# Designing a minibinder against a DUF2267 domain-containing protein

The target is a DUF2267 domain-containing protein from the Terrabacteria group.

Target sequence: MTDPNQNPAPEDNNQPSASVEEVVQERVDRAKSIARKEEVLEIYEDLLQTIWNRIMPTLGRVTVTAIMERALVLTAEKYPLIKNLEATAEGVSFEVLRQRLGEEEKPVLREALKEVITNLIDILAMLTGDILVRQLLKEIEGRRLI

Starting binder sequence: MNKFEFLKNLSPKEFKRKLKEFLEYAEKKDDPETKILLKIFKKYGGGNEEIFLKAVYENPDLAVIMEALFEEFEKRLQ

The predicted pose of the binder on its target:
Amino acid sequence: MTDPNQNPAPEDNNQPSASVEEVVQERVDRAKSIARKEEVLEIYEDLLQTIWNRIMPTLGRVTVTAIMERALVLTAEKYPLIKNLEATAEGVSFEVLRQRLGEEEKPVLREALKEVITNLIDILAMLTGDILVRQLLKEIEGRRLI
Amino acid sequence: MNKFEFLKNLSPKEFKRKLKEFLEYAEKKDDPETKILLKIFKKYGGGNEEIFLKAVYENPDLAVIMEALFEEFEKRLQ
Repeated sequence: MTDPNQNPAPEDNNQPSASVEEVVQERVDRAKSIARKEEVLEIYEDLLQTIWNRIMPTLGRVTVTAIMERALVLTAEKYPLIKNLEATAEGVSFEVLRQRLGEEEKPVLREALKEVITNLIDILAMLTGDILVRQLLKEIEGRRLI
Repeated sequence: MNKFEFLKNLSPKEFKRKLKEFLEYAEKKDDPETKILLKIFKKYGGGNEEIFLKAVYENPDLAVIMEALFEEFEKRLQ
């Protein structure tokens, strides 16, 4: 059985200054409780589009596309299946990934997609500082109620 | 695909010359790409082109972003 008492969880309502990695992990943990493989793809596809829609007006299409592409490249170094995601001017396309996802790759799918988000958020923080990232993470958390 | 080819082919002098041209252009425009160029330059250069050049060369993520922006501004200035 799962044994969470070996690691008493942090407070349920998270501290206001949660790190990028902690926020991403919390989002991923909720996805585990409800997701199958196809649902994982839909959750991350929606999340990436949400991020794109929120930052594009502020950063511009050229910058956002470059950030997305860089995050994919970094992630693909560790998780080759991420080479099948494509950064486009309209967002990240999952078409090729859905077509080519094999049985061998399914166990690492969630970890790979989580790494994409982590790399993306780290690049955003590098470019714009923590204030924009904090606002984005707050908006992402708010949308999970829908 | 050699996404860094543009920046790698620029000497430091050429990089600083292009940066100055793009910053002057960006000061005159009010759109997201020009705003972000000015913001990045302030953050990493503090108004100093030599400091900014060093930051771009030492930070691969910043370099990728700056290459995309330089390419865009080349197109706009033609």

Every structure and binding outcome described here comes from computational prediction rather than measurement.

## E71R

Q: What happens when E71, in the binder's fifth helix, becomes arginine?

A: The E71R design outperforms the starting sequence in silico. Neither side chain makes steady contact with the target, so the contacts do not explain the gain. Swapping a negative charge for a positive one may act indirectly, through overall charge or the binder's own helix. The change is kept, and this design becomes the parent sequence, the one on which further changes are made and judged.

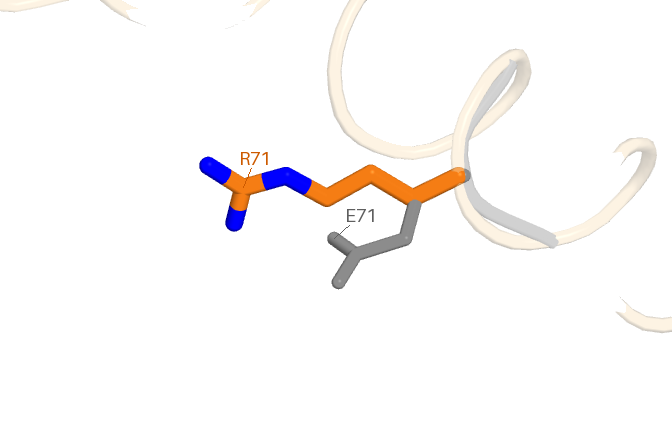
Close-up of E71R, with the old side chain gray and the new one orange; target residues, blue in these close-ups, are too distant to be drawn here. The close-ups each come from a single predicted structure, whose polar contacts are dashed; a bond that most other predictions lack is treated as absent in the text.

## E33Q

Q: How does the design fare with glutamine replacing E33 in the binder's third helix?

A: It underperforms the parent sequence in silico by a wide margin. E33 lies against target G60 and V62 and hydrogen bonds to the backbone of target R61 and V62, whereas the Q33 design has no reliably predicted binding position. Glutamine is nearly the same size but neutral, which suggests that this stretch of backbone favors a charged carboxylate as its hydrogen-bond acceptor. E33 stays.

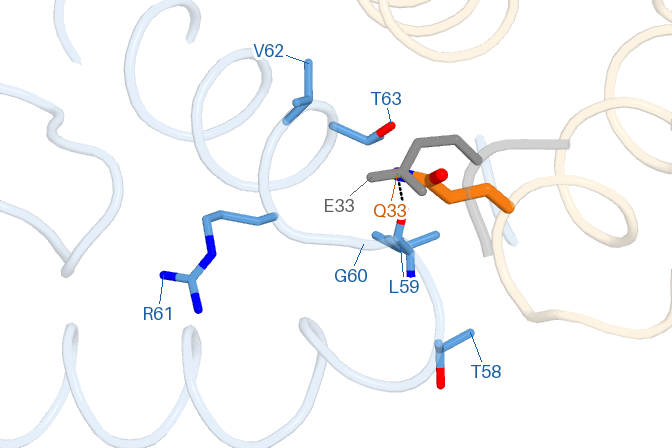
Close-up of E33Q with target residues T58 through T63.

## L62E

Q: What does glutamate do in place of L62, in the binder's fifth helix?

A: L62E heavily underperforms in silico and is discarded. The leucine rests against target M126, one nonpolar side chain against another. With glutamate, the complex can no longer be modelled with confidence. A plausible reason is the cost of pulling a charged group out of water and placing it beside a methionine that cannot compensate for it.

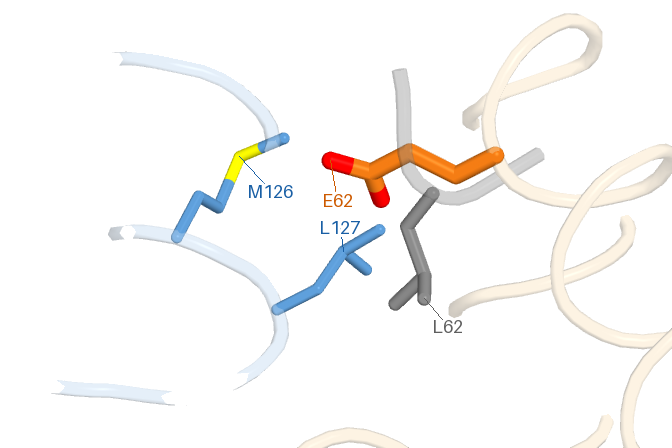
Close-up of L62E with target M126 and L127.

## L69M

Q: What comes of exchanging L69, also in the binder's fifth helix, for methionine?

A: In silico, this design greatly underperforms the parent sequence, so L69 remains. The leucine only grazes target V62 and T63, and methionine keeps just a faint touch on T63. So small a difference hardly accounts for the result. Leucine's branched shape may support the binder's own packing in a way that a flexible, unbranched chain cannot.

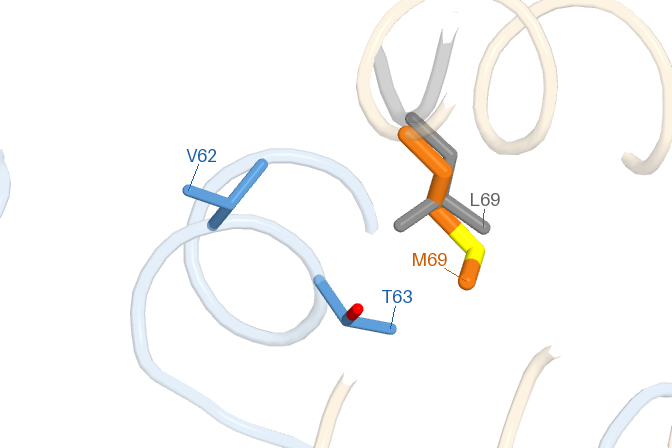
Close-up of L69M with target V62 and T63.

## P32L

Q: How does leucine compare with P32 in the binder's third helix?

A: The leucine design underperforms badly in silico and is dropped. P32 sits against target L59 and the loop residue G60, while the variant yields no dependable arrangement of the two proteins. Glycine has no side chain, so a compact proline ring can approach it closely. Leucine may be too bulky here, and it also gives up the backbone rigidity that proline supplies.

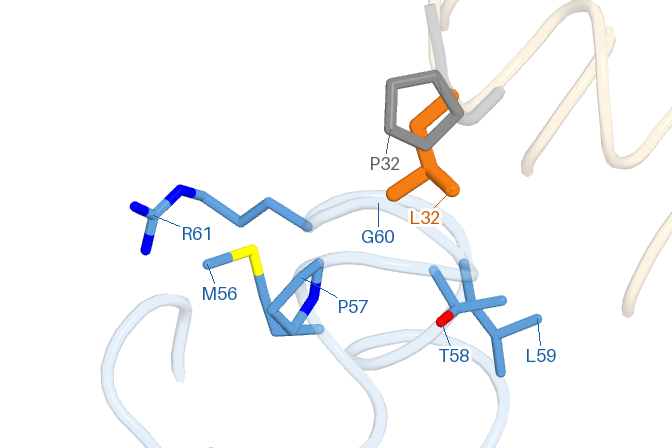
Close-up of P32L, with the variant laid onto the earlier design's pose, beside target residues M56 through R61.

## L69A

Q: What if the binder's L69 is shortened to alanine?

A: The design underperforms the parent sequence in silico, and the loss is large. Where leucine brushes target V62 and T63, alanine leaves the whole binding position uncertain. Those light contacts seem too minor to be the cause. Taken with L69M, the result suggests that both the volume and the shape of leucine help hold this part of the binder together. The change is not kept.

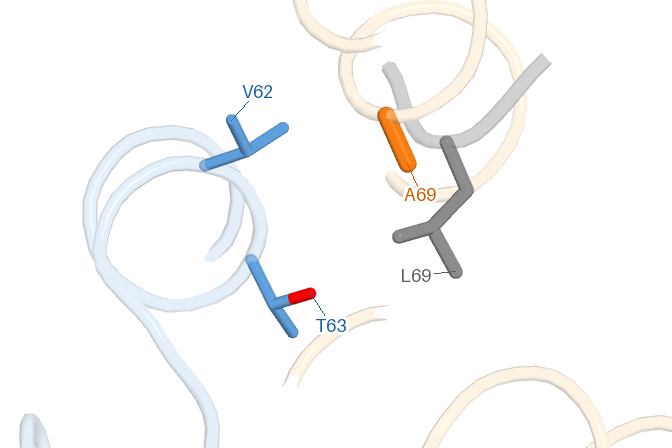
Close-up of L69A with target V62 and T63.

## E72K

Q: What is the effect of reversing the charge at E72, in the binder's fifth helix?

A: E72K sharply underperforms in silico and is set aside. The glutamate leans on target V62, and with lysine no convincing complex is predicted. No salt bridge is lost, so any charge effect is an inference. Target R61 lies nearby, however, and could make this patch unwelcoming to a long, positive side chain.

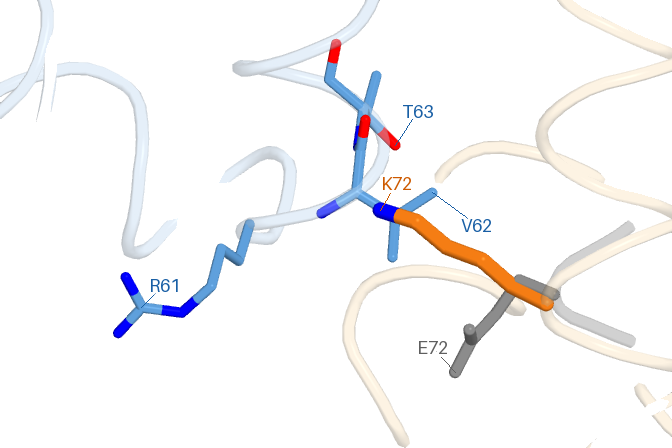
Close-up of E72K, with the variant laid onto the earlier design's pose, beside target R61, V62 and T63.

## L62I

Q: How does the design respond when the binder's L62 becomes isoleucine?

A: It performs on a par with the parent sequence in silico. Isoleucine meets target M126 just as leucine does. Set beside L62E, this suggests that the position needs nonpolar bulk but tolerates a shift in where the side chain branches. With nothing gained, L62 is retained.

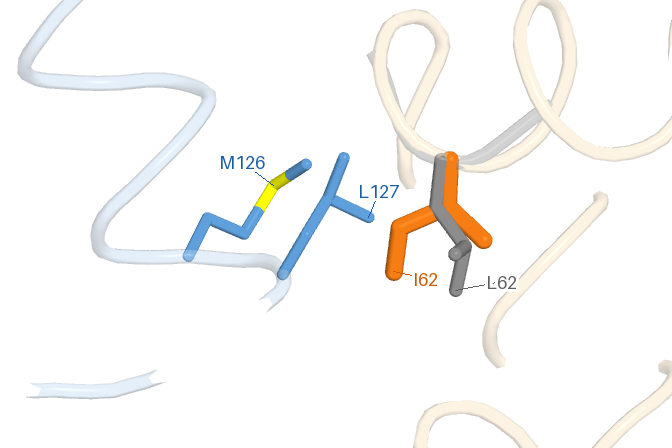
Close-up of L62I with target M126 and L127.

## L69Q

Q: What does glutamine bring in place of the binder's L69?

A: In silico, L69Q underperforms severely and is discarded. Leucine's slight contact with target V62 and T63 gives way to a complex that cannot be placed reliably. A flexible nonpolar residue, a small one and a polar one have now all fared poorly here. The likeliest reading is a structural role for leucine that its target contacts do not reveal.

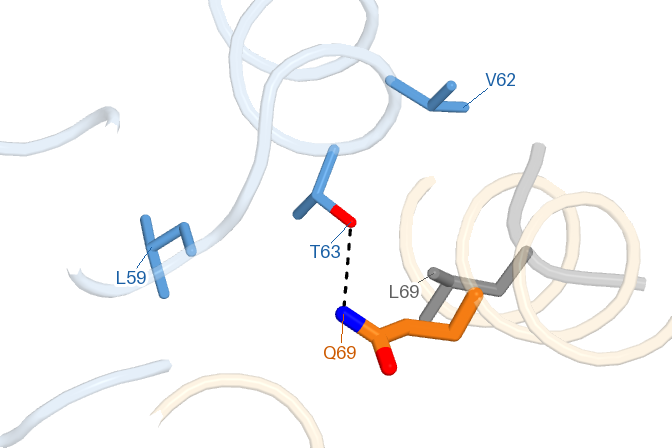
Close-up of L69Q with target L59, V62 and T63.

## I36M

Q: What follows from replacing I36, in the binder's third helix, with methionine?

A: This design outperforms the parent sequence in silico. Both residues nestle against target L59, so the partner is the same and any explanation is tentative. Methionine is longer and more flexible, and may mold itself better to this nonpolar surface. It also generally suits a helix better than isoleucine, which branches close to the backbone. The parent sequence now carries E71R and I36M.

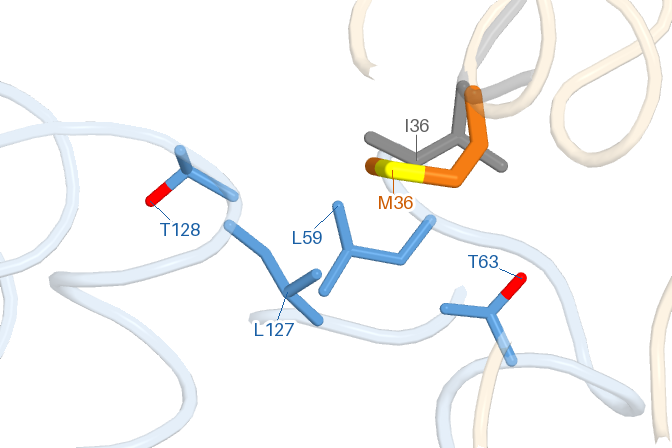
Close-up of I36M with target L59, T63, L127 and T128.

## I40F

Q: How does phenylalanine fare at the binder's I40, one turn farther along the third helix?

A: I40F underperforms the parent sequence in silico. Phenylalanine keeps isoleucine's contact with target L127, and the binder's Y44 now reaches L127 too. The added contact brings no net benefit, perhaps because the large, rigid ring disturbs a surface that already fits. I40 stays.

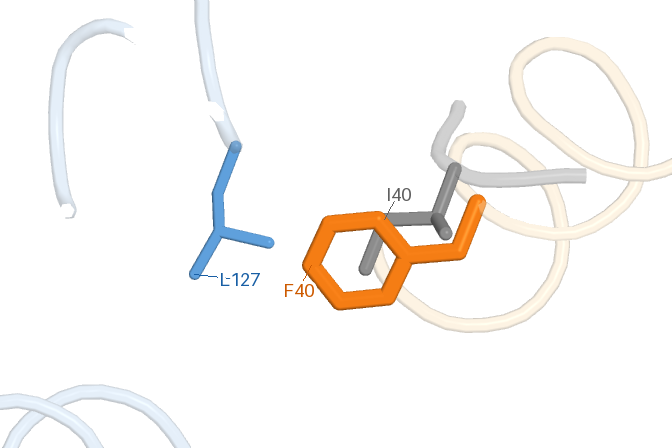
Close-up of I40F with target L127.

## E33R

Q: What happens with arginine in place of the binder's E33?

A: The design underperforms drastically in silico and is dropped. Glutamate's fit against target G60 and V62 and its hydrogen bonding to the backbone of target R61 and V62 are replaced by an uncertain binding position. Arginine's side chain donates hydrogen bonds rather than accepting them, so it probably cannot fill the same role. Its positive charge may also be unwelcome beside target R61.

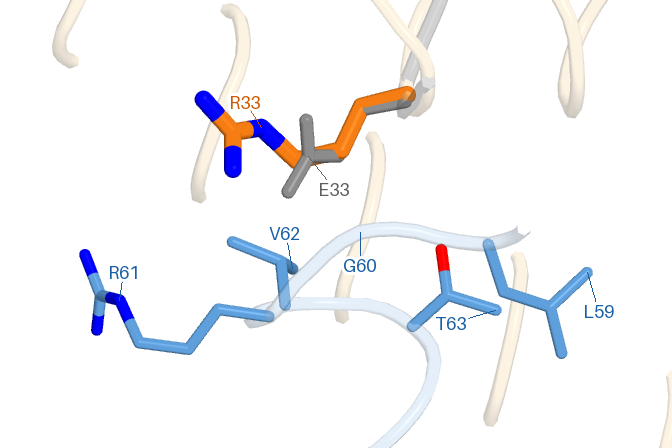
Close-up of E33R, with the variant laid onto the earlier design's pose, beside target residues L59 through T63.

## D61N

Q: What results when D61, in the binder's fifth helix, becomes asparagine?

A: D61N roughly matches the parent sequence in silico. Aspartate forms a salt bridge with target R70 and touches target I123 and M126. Asparagine hydrogen bonds to R70 and keeps the M126 contact, but not the one with I123. Elsewhere, binder K39 gains a hydrogen bond to the backbone of target T128, while binder I40 loses touch with target L127. A neutral polar partner appears sufficient for R70, although these shifts may offset one another. D61 is retained.

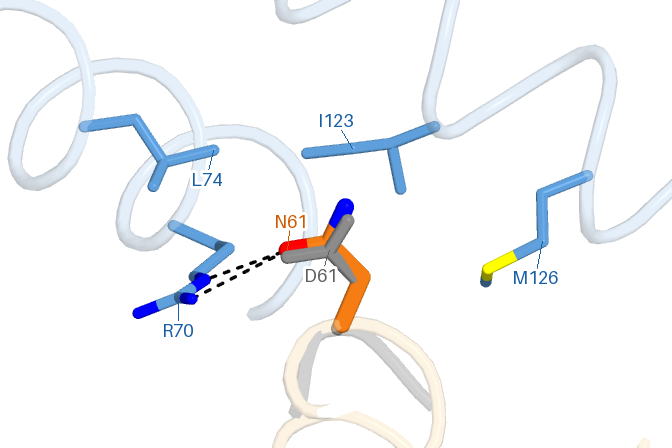
Close-up of D61N with target R70, L74, I123 and M126.

## E33F

Q: How does an aromatic ring compare with the binder's E33?

A: By a large margin, E33F underperforms in silico, and E33 remains. No trustworthy complex emerges with phenylalanine. Its ring could in principle cover target G60 and V62, but it cannot reproduce glutamate's hydrogen bonding to the backbone of target R61 and V62. Together with E33Q and E33R, this points to a specific need for the carboxylate.

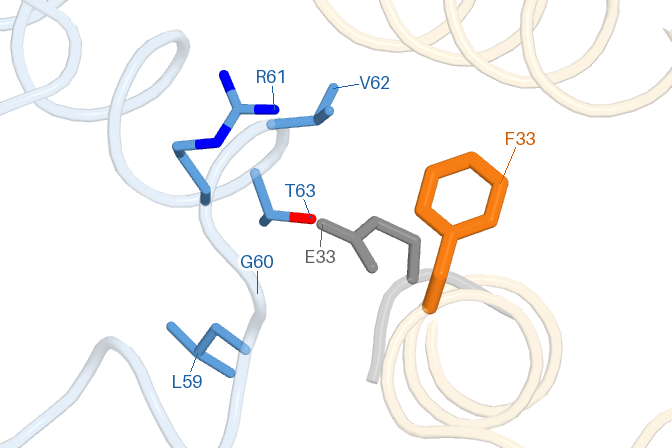
Close-up of E33F, with the variant laid onto the earlier design's pose, beside target residues L59 through T63.

## K43R

Q: What does arginine do in place of K43, in the binder's third helix?

A: The design is about level with the parent sequence in silico. Lysine and arginine both hydrogen bond to the backbone of target M126. Each carries a positive donor group on a long chain, which is probably all that this backbone carbonyl needs. The parent sequence keeps K43.

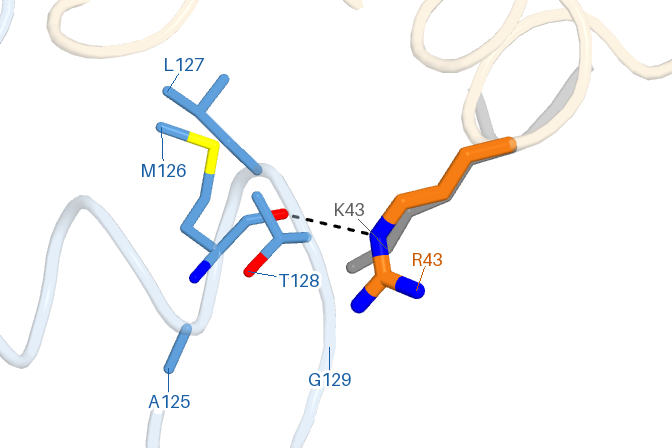
Close-up of K43R with target residues A125 through G129.

## E72D

Q: What if the binder's E72 is shortened to aspartate?

A: In silico, E72D neither outperforms nor underperforms to any real degree. Aspartate still lies against target V62 despite being one carbon shorter. The contrast with E72K suggests that charge matters more here than exact reach. The change is not carried forward.

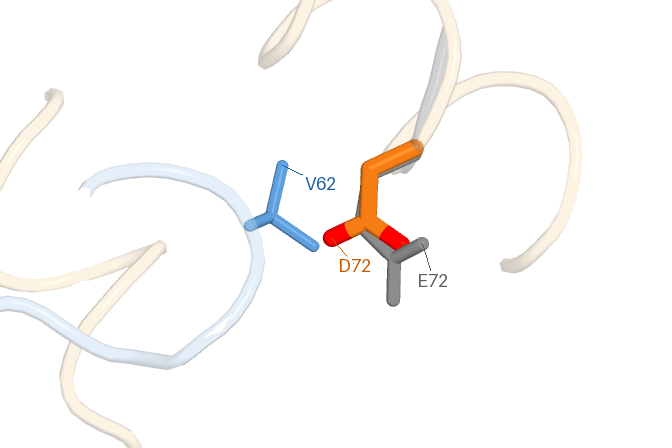
Close-up of E72D with target V62.

## V64A

Q: How does the design fare when V64, in the binder's fifth helix, becomes alanine?

A: V64A outperforms the parent sequence in silico and is kept. Valine and alanine both sit against target R70, so the contacts alone do not explain the gain. The smaller side chain may leave R70 more room to settle into its salt bridge with binder D61. Alanine also favors a helix more than valine does.

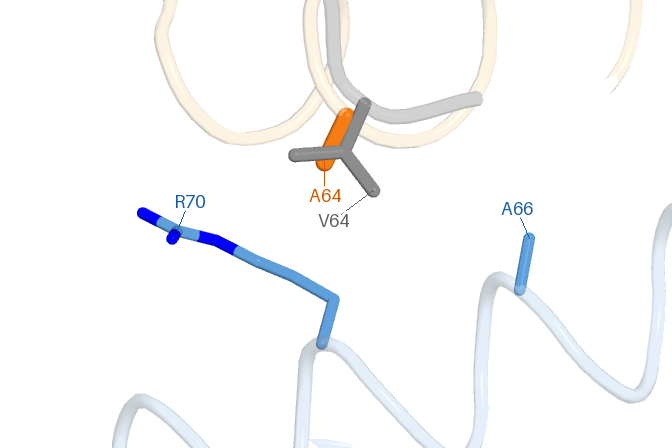
Close-up of V64A with target A66 and R70.

## The final design

The best design combines E71R, I36M and V64A. It far outperforms the starting sequence in silico, and its interface is predicted with confidence. In this complex, binder M36 touches target T63 as well as L59.

Final binder sequence: MNKFEFLKNLSPKEFKRKLKEFLEYAEKKDDPETKMLLKIFKKYGGGNEEIFLKAVYENPDLAAIMEALFREFEKRLQ

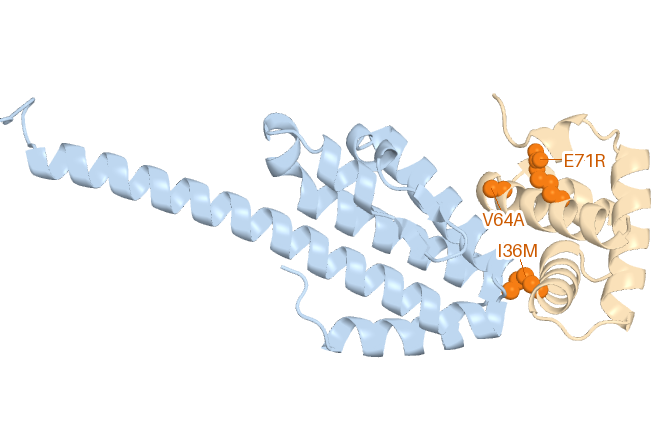
The whole final complex, with the target pale blue, the binder pale orange and the side chains that differ from the start shown as orange spheres.

## What this target wants from a binder

Around target residues L59 to T63, the predictions favor a compact proline at binder position 32, a glutamate at 33 to hydrogen bond with the backbone, and a flexible methionine at 36. An acidic residue of either length suits binder position 72, beside target V62.

Near target M126 and L127, they favor aliphatic side chains: isoleucine at binder position 40 and leucine or isoleucine at 62. Lysine or arginine at 43 can bond to the target backbone. Binder K39, Y44 and I65 also contribute contacts, with I65 reaching target A66, I67 and L127, but no alternatives to them are tested.

Target R70 is best met, in these predictions, by aspartate or asparagine at binder position 61 and a small alanine at 64. Leucine at 69 and arginine at 71 are also favored, despite having little or no contact with the target.

The predictions argue against glutamine, arginine or phenylalanine at binder position 33, a negative charge at 62, a positive one at 72, leucine at 32, an aromatic ring at 40, and each replacement tried for L69.